# Design review: an antibody Fv against a Fulvivirga HTH domain-containing protein

The target, an HTH domain-containing protein from Fulvivirga: MIIGRLLQLEDLIAEKSTGPLEELAEKMEMSIELTKAYIESLEELRDCKIDYSPEYSSFVFKTPC

The starting antibody Fv: VH: QVQLVQSGAEVKKPGSSVKVSCKASGGNFDKYIFSWVRQAPGQGLEYLGWIFAGDGFAKYNEKFKGRVTITADKSTSTAYMELSSLRSEDTAVYYCARENLLNPLSFDARDYWGQGTMVTVSS VL: DVVMTQSPLSLPVTLGQPASISCRSSQSLVYSSGYNFLYWFQQRPGQSPRRLIYKASDRVSGVPDRFSGSGSGTDFTLKISRVEAEDVGVYYCMQNRKTPYTFGQGTKLEIK

A model of the two together, with the target as the first chain:
């Protein structure tokens, strides 16, 4: 029953407020590996790459999609 | 088609343990989240915890921490819930449920539930 | 724990009439951009539960459109526009905003 977390992840990435991977995993109450798998699923769902940006201290969508 | 088949009903004495199995078919086991929920006779639903089968990471309801263990075995595509130090109030039907949260269409995907396993704890 | 309170607990309804079930949470379930960590489940007699609604208002694939969810924050409603015989059962709201995840007490829908 944690299906809604993917939408939470999308919002955090769009807001540039994820933090680094470890902080994101803690926010989402998930393992590091599950968090990575969610990012990959979101990339596939949106056909858009997601990379970590040190400037924003966040995962961000790479443009153009 | 994904099916979840749970182990059969059990009658247990207080102080013993029970381990309920939940076998998944249909592949992609490593991409599944398994939840465990129980329902005492004539009562509502109570959440026990969940596991990500891909890495074995589990989260538990604090009420059951120390008594409940949730595991997954990739080689047999089977999730397990073990409850120890059984009491009469643990008498319930125990359900497993699966979600594929890593499938891009999983937002609106149907959840799948096992048939339930009756565990009766009596002296 | 987040307490989920449903009303009514028993709901007799005439076939073809609407039904409405209320769920109130002790803490806000809304997240940024309006996402609510609120689900509705149906359990027909003798069956395992199934998910009907996620995100407070979105129907799971295959759920009839006579089921609709609404609400945000702490107050949520499940509506059935026209009750059918197959809708008999117990309905649960559930939150996954905070651990432990919790269900409401259930609402038993019956045909009178």
């Amino acid at each position: 029953m944690i299906i809604g977390r993917l939408l939470q992840l999308e919002d955090l990435i769009a807001e540039k407020s994820t933090g680094p991977l470890e902080e994101l995993a803690e926010k989402m109450e998930m393992s590091i590996e599950l968090t990575k798998a969610y990012i990959e699923s979101l990339e596939e769902l949106r056909d858009c790459k997601i990379d970590y940006s040190p400037e924003y201290s966040s995962f961000v969508f790479k443009t153009p999609c | 088609q994904v099916q979840l088949v749970q182990s059969g009903a059990e009658v247990k004495k207080p102080g013993s343990s029970v381990k309920v199995s939940c076998k998944a078919s249909g592949g992609n086991f490593d991409k599944y989240i398994f939840s465990w929920v129980r329902q005492a006779p004539g009562q509502g639903l109570e959440y026990l915890g969940w596991i990500f089968a891909g890495d074995g990471f589990a989260k538990y309801n604090e009420k059951f921490k120390g008594r409940v263990t949730i595991t997954a075995d990739k080689s047999t595509s089977t999730a397990y819930m073990e409850l120890s130090s059984l009491r009469s109030e643990d008498t319930a039907v125990y359900y497993c449920a699966r979600e594929n949260l890593l499938n891009p269409l999983s937002f609106d995907a149907r959840d799948y539930w096992g048939q339930g396993t009756m565990v009766t704890v009596s002296s | 724990d987040v307490v989920m309170t449903q009303s009514p607990l028993s709901l007799p309804v005439t076939l073809g009439q609407p039904a409405s079930i209320s769920c109130r949470s002790s803490q806000s379930l809304v997240y940024s951009s309006g996402y609510n960590f609120l689900y509705w489940f149906q359990q027909r007699p003798g069956q395992s539960p199934r998910r009907l609604i996620y995100k407070a208002s979105d129907r799971v694939s295959g759920v009839p459109d006579r089921f609709s969810g609404s609400g945000s924050g702490t107050d949520f409603t499940l509506k059935i526009s026209r009750v059918e015989a197959e809708d008999v059962g117990v309905y649960y709201c559930m939150q996954n905003r905070k651990t432990p995840y919790t269900f409401g007490q259930g609402t038993k829908l019956e045909i009178k």

The site comprised the start of the target chain, from Met1 along a helix to Glu15, and a loop and helical stretch from Glu29 to Leu45. Numbering is sequential along each chain and follows no antibody scheme. All structures and binding outcomes were computed, with no experimental measurements behind them. Each round was compared with the parent sequence, meaning the best design up to that point.

## Isoleucine in place of heavy-chain Phe52

Compared with the parent sequence, the binder carrying isoleucine in place of heavy-chain Phe52 showed a large loss of predicted affinity. The CDR-H2 phenylalanine had rested against target Leu34. The variant could not be placed reliably on the target, so it was only an inference that a smaller, branched side chain failed to replace the ring's flat face.

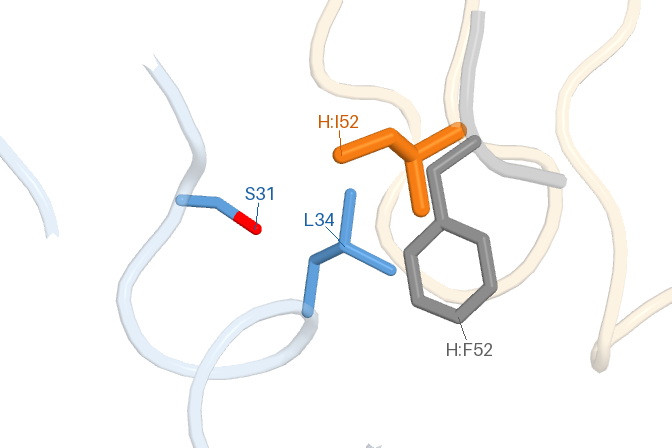
Isoleucine (orange) in place of heavy-chain Phe52 (gray), laid onto the parent's pose, with target Ser31 and Leu34 (blue). In every panel, a dashed line is a polar contact in that particular model; the text goes by what most predictions agree on, which may be fewer bonds.

## Methionine in place of light-chain Asn96

Modeling suggested that, with methionine in place of light-chain Asn96, the binder lost affinity. This CDR-L3 asparagine had hydrogen-bonded to the backbone of target Met1 and, through its own backbone, to target Arg5. No trustworthy pose emerged, but methionine probably lacked the polarity this position needed.

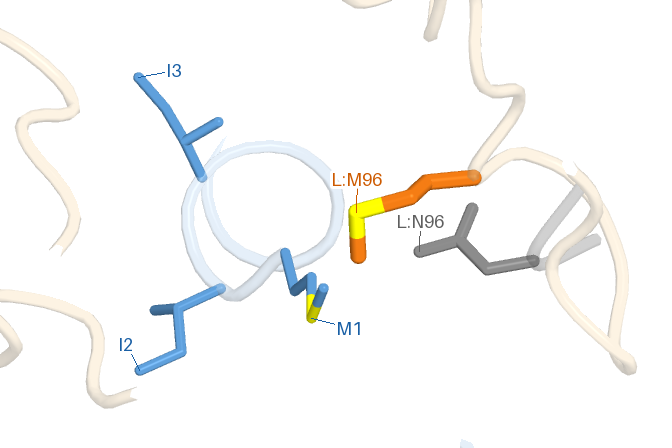
Methionine in place of light-chain Asn96, with target Met1, Ile2 and Ile3.

## Isoleucine in place of heavy-chain Glu99

The predicted effect of isoleucine in place of heavy-chain Glu99 was to reduce binding. From CDR-H3, the glutamate had hydrogen-bonded to the backbone of target Met1, Ile2 and Ile3. A hydrocarbon side chain cannot accept such bonds, a likely explanation, although the variant's pose was uncertain.

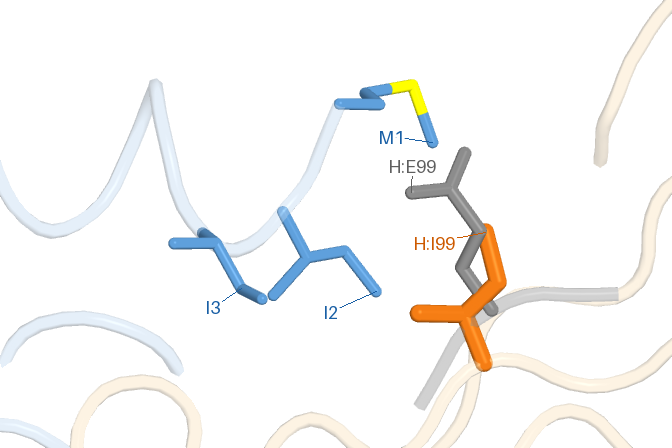
Isoleucine in place of heavy-chain Glu99, with target Met1, Ile2 and Ile3.

## Aspartate in place of light-chain Asn96

Incorporating aspartate in place of light-chain Asn96 was predicted to boost affinity greatly, and this variant became the parent sequence. Aspartate kept both hydrogen bonds, to target Met1 and Arg5. Elsewhere, heavy-chain Lys31 gained a salt bridge to target Glu40, while heavy-chain Glu99 lost its bond to the Met1 backbone.

Aspartate resembles asparagine in shape but is negatively charged. It plausibly complemented the positive charges of the target's amino terminus and Arg5.

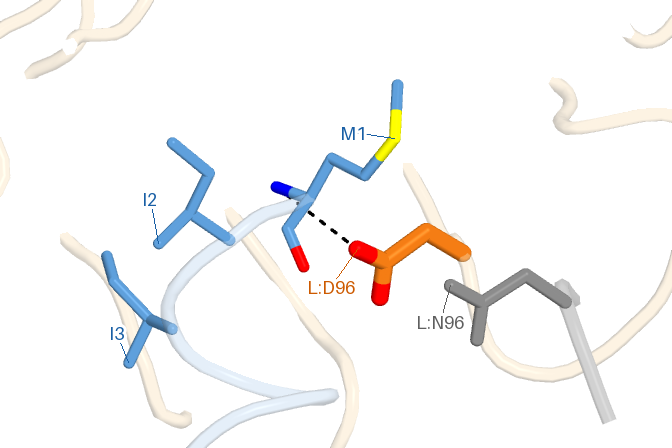
Aspartate in place of light-chain Asn96, with target Met1, Ile2 and Ile3.

## Tyrosine in place of heavy-chain Asn103

Relative to the parent sequence, the binder with tyrosine in place of heavy-chain Asn103 showed lower computed affinity. The CDR-H3 asparagine had made no lasting contact, and tyrosine only grazed target Ser41. The ring apparently offered little to offset losses elsewhere, including a salt bridge from heavy-chain Lys59 to target Glu29.

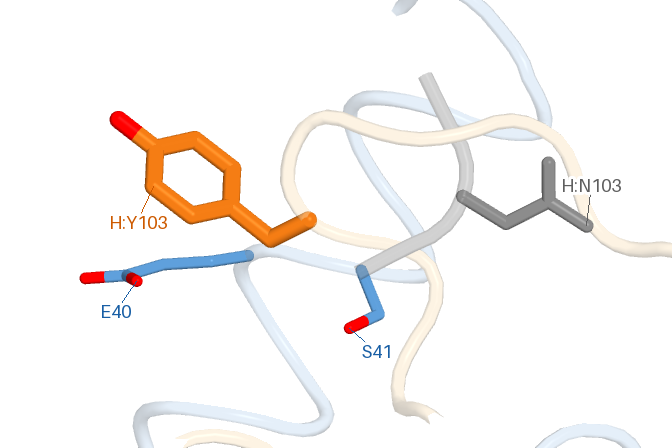
Tyrosine in place of heavy-chain Asn103, with the parent laid onto the new pose beside target Glu40 and Ser41.

## Arginine in place of light-chain Tyr39

Modeling indicated that the binder lost affinity with arginine in place of light-chain Tyr39. In the parent, this CDR-L1 tyrosine hydrogen-bonded to the backbone of target Met1, whereas arginine merely lay against that residue. Besides losing the bond, it may have brought unwelcome positive charge near the target's amino terminus.

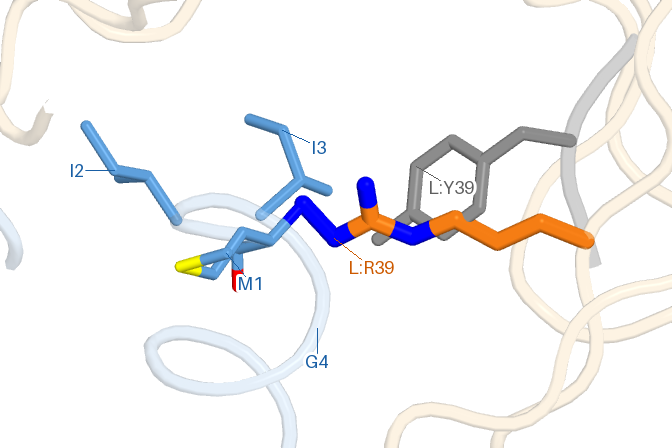
Arginine in place of light-chain Tyr39, with target Met1, Ile2, Ile3 and Gly4.

## Leucine in place of heavy-chain Phe57 and isoleucine in place of heavy-chain Leu101

Together, leucine in place of heavy-chain Phe57 and isoleucine in place of heavy-chain Leu101 sharply reduced predicted binding. The CDR-H2 phenylalanine had covered target Glu29, Met30 and Ser31, but leucine scarcely reached Ser31. In CDR-H3, isoleucine preserved the contacts with target Ile2, Tyr38 and Ser41. The lost ring seemed the likelier cause, though neither mutation was tested alone.

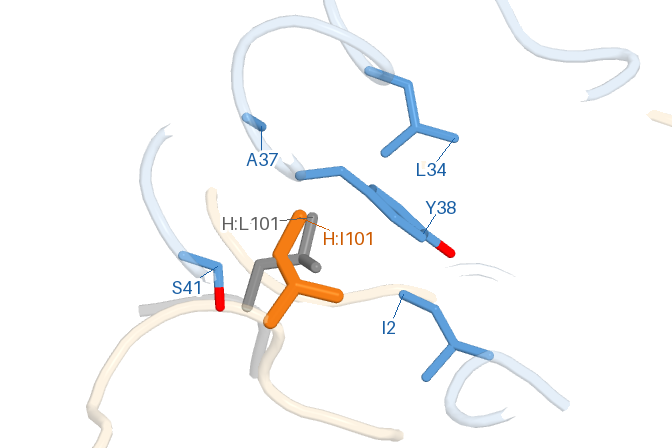
Isoleucine in place of heavy-chain Leu101, with target Ile2, Leu34, Ala37, Tyr38 and Ser41.

## Isoleucine in place of light-chain Tyr35

Introducing isoleucine in place of light-chain Tyr35 was predicted to reduce affinity. This CDR-L1 position kept its contact with target Leu7 and added one with target Asp11. A nonpolar group beside a carboxylate may have been a poor match, and heavy-chain Leu101 also lost its backbone hydrogen bond to target Ser41.

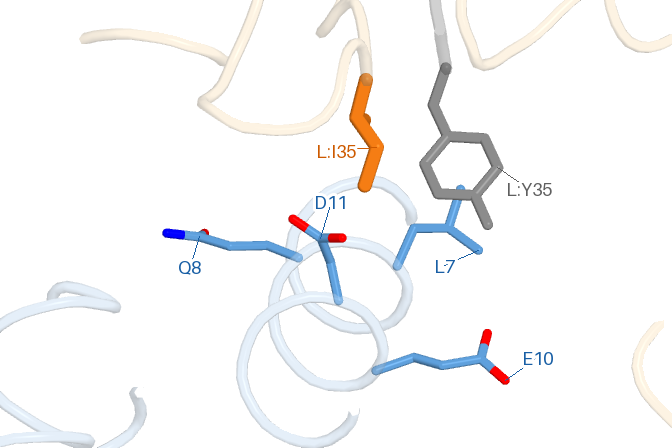
Isoleucine in place of light-chain Tyr35, with target Leu7, Gln8, Glu10 and Asp11.

## Asparagine in place of heavy-chain Glu99

Against the parent sequence, the binder carrying asparagine in place of heavy-chain Glu99 showed a steep fall in modeled affinity. Glutamate had nestled against target Met1 and Ile2 and hydrogen-bonded to the Ile2 backbone. The shorter, neutral asparagine only brushed the target's first three residues, suggesting that polarity alone was insufficient.

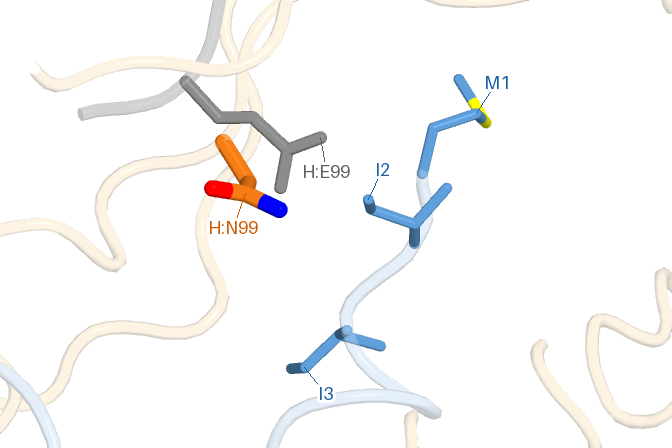
Asparagine in place of heavy-chain Glu99, with target Met1, Ile2 and Ile3.

## Glycine in place of heavy-chain Phe57 and threonine in place of heavy-chain Pro104

Modeling suggested that, with glycine in place of heavy-chain Phe57 and threonine in place of heavy-chain Pro104, the binder lost a great deal of affinity. Phenylalanine had lain across the target's Glu29 to Ser31 loop, and the CDR-H3 proline against target Glu44. Neither replacement held a consistent contact, so either or both could have been responsible.

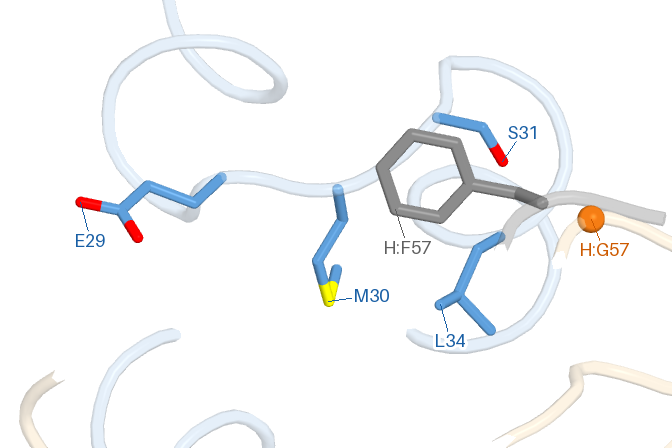
Glycine in place of heavy-chain Phe57, with target Glu29, Met30, Ser31 and Leu34.

## Proline in place of heavy-chain Phe107

The computed effect of proline in place of heavy-chain Phe107 was to improve binding, and the mutation joined the parent sequence. Phenylalanine had touched target Ile3, Leu6 and Leu45, while proline made no persistent contact. The contacts did not explain the gain, although proline's restricted backbone might have favored a useful CDR-H3 shape.

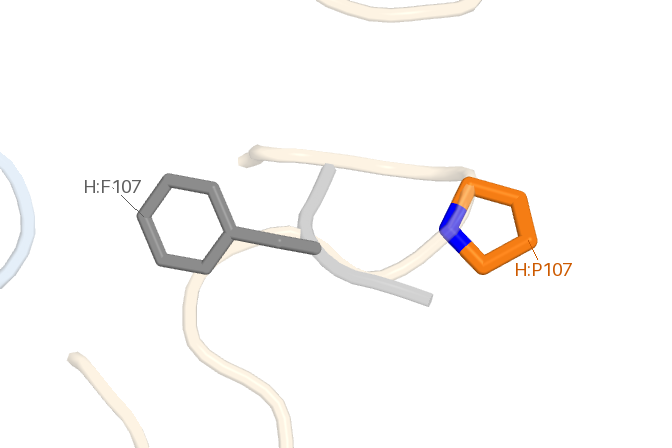
Proline in place of heavy-chain Phe107, with the parent laid onto the new pose and no target residue near enough to draw.

## Tyrosine in place of heavy-chain Phe52 and aspartate in place of light-chain Tyr35

Incorporating tyrosine in place of heavy-chain Phe52 and aspartate in place of light-chain Tyr35 was predicted to raise affinity, and both were carried forward. The new tyrosine kept a ring against target Leu34 but no longer met Ala37, and the aspartate loosened the contact with target Leu7.

Meanwhile, light-chain Asp96 gained a salt bridge to target Arg5, and light-chain Tyr39 a hydrogen bond to the target's Gly4 backbone. These may have contributed, but neither mutation could be credited separately.

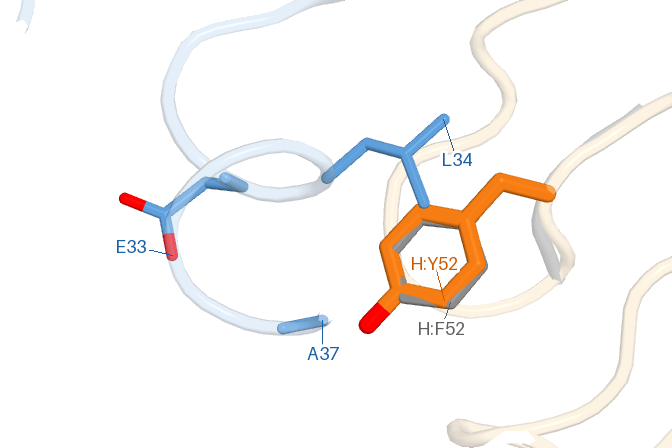
Tyrosine in place of heavy-chain Phe52, with target Glu33, Leu34 and Ala37.

## Valine in place of heavy-chain Glu99

Compared with the parent sequence, the binder with valine in place of heavy-chain Glu99 showed much lower predicted affinity. Valine still touched target Ile2 but lost the hydrogen bond to its backbone and the contact with Met1. Light-chain Asp96 also lost both links to target Arg5, suggesting that the glutamate supported a wider polar network.

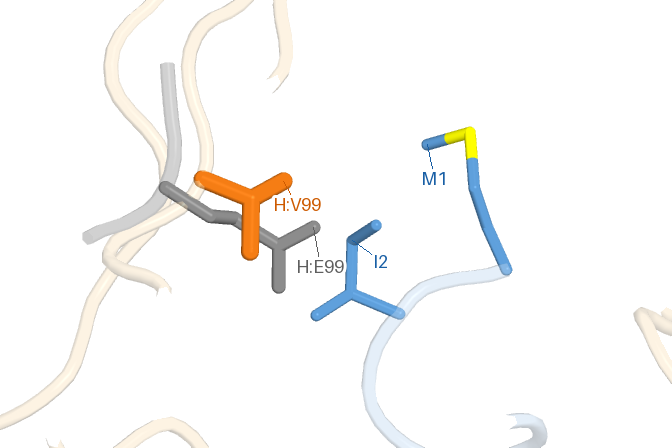
Valine in place of heavy-chain Glu99, with target Met1 and Ile2.

## Serine in place of heavy-chain Pro104

Modeling indicated that affinity dropped sharply with serine in place of heavy-chain Pro104. Proline had sat against target Glu44 and Leu45, which serine only skimmed, and the salt bridges to target Glu40 and Arg5 disappeared. The proline ring probably supplied both packing surface and loop rigidity.

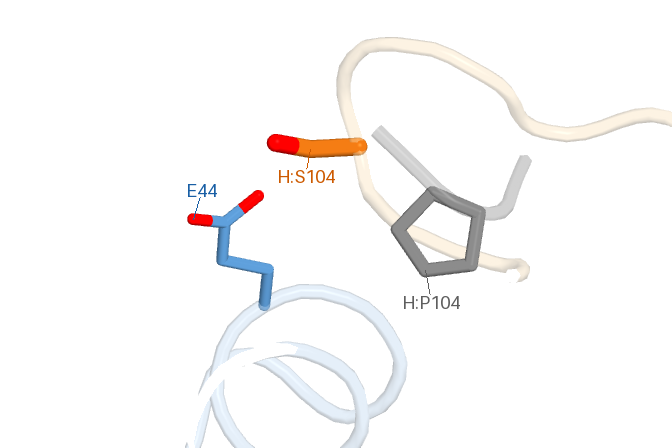
Serine in place of heavy-chain Pro104, with the parent laid onto the new pose beside target Glu44.

## Glycine in place of heavy-chain Asp55 and light-chain Asp96

The predicted effect of glycine in place of both heavy-chain Asp55 and light-chain Asp96 was to weaken binding greatly. The CDR-H2 position lost its hydrogen bond to target Ser31 and most of its contact with Glu33. The light-chain position lost its hold on target Met1 and Arg5. The cost could not be divided between the two mutations.

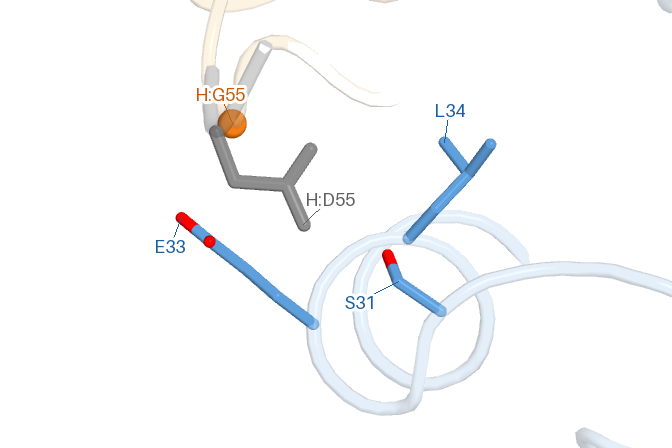
Glycine in place of heavy-chain Asp55, with target Ser31, Glu33 and Leu34.

## The highest-ranked design

The best design carried heavy-chain Tyr52 and Pro107 with light-chain Asp35 and Asp96. Its predicted binding was far better than that of the starting Fv, and its interface was modeled with confidence.

Its sequence: VH: QVQLVQSGAEVKKPGSSVKVSCKASGGNFDKYIFSWVRQAPGQGLEYLGWIYAGDGFAKYNEKFKGRVTITADKSTSTAYMELSSLRSEDTAVYYCARENLLNPLSPDARDYWGQGTMVTVSS VL: DVVMTQSPLSLPVTLGQPASISCRSSQSLVYSSGDNFLYWFQQRPGQSPRRLIYKASDRVSGVPDRFSGSGSGTDFTLKISRVEAEDVGVYYCMQDRKTPYTFGQGTKLEIK

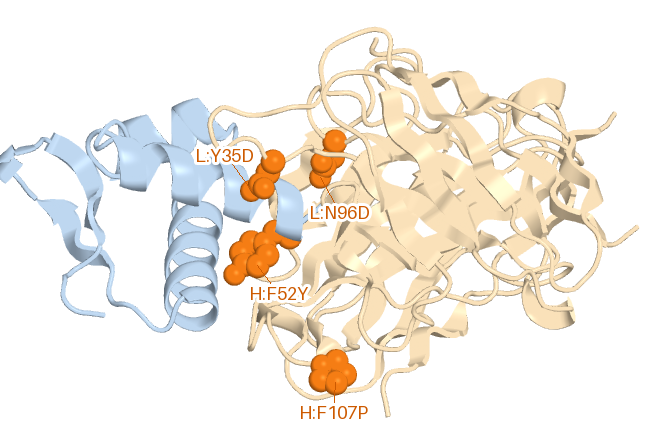
The whole complex, with the target in pale blue, the binder in pale orange and side chains differing from the start as orange spheres.

## What this target wants from a binder

The predictions favored acidic side chains around the start of the target chain: glutamate at heavy-chain 99 for the target's Ile2 backbone, and aspartate at light-chain 96 for its Met1 and Arg5. Tyrosine was preferred to arginine nearby at light-chain 39. Any benefit from a free amino terminus would depend on the real target beginning at this methionine.

Along the target's second stretch, they favored an aromatic ring at heavy-chain 52 against Leu34 and proline at heavy-chain 104 against Glu44 and Leu45. Support for heavy-chain Phe57 and Asp55 around target Ser31 came only from paired mutations, as did support for light-chain Asp35 and for tyrosine over phenylalanine at heavy-chain 52. Proline was favored at heavy-chain 107 despite making no lasting contact.

The predictions argued against neutral replacements for heavy-chain Glu99 or light-chain Asp96, added positive charge near target Met1, removal of the rings at heavy-chain 52, 57 and 104, isoleucine at light-chain 35, and tyrosine at heavy-chain 103.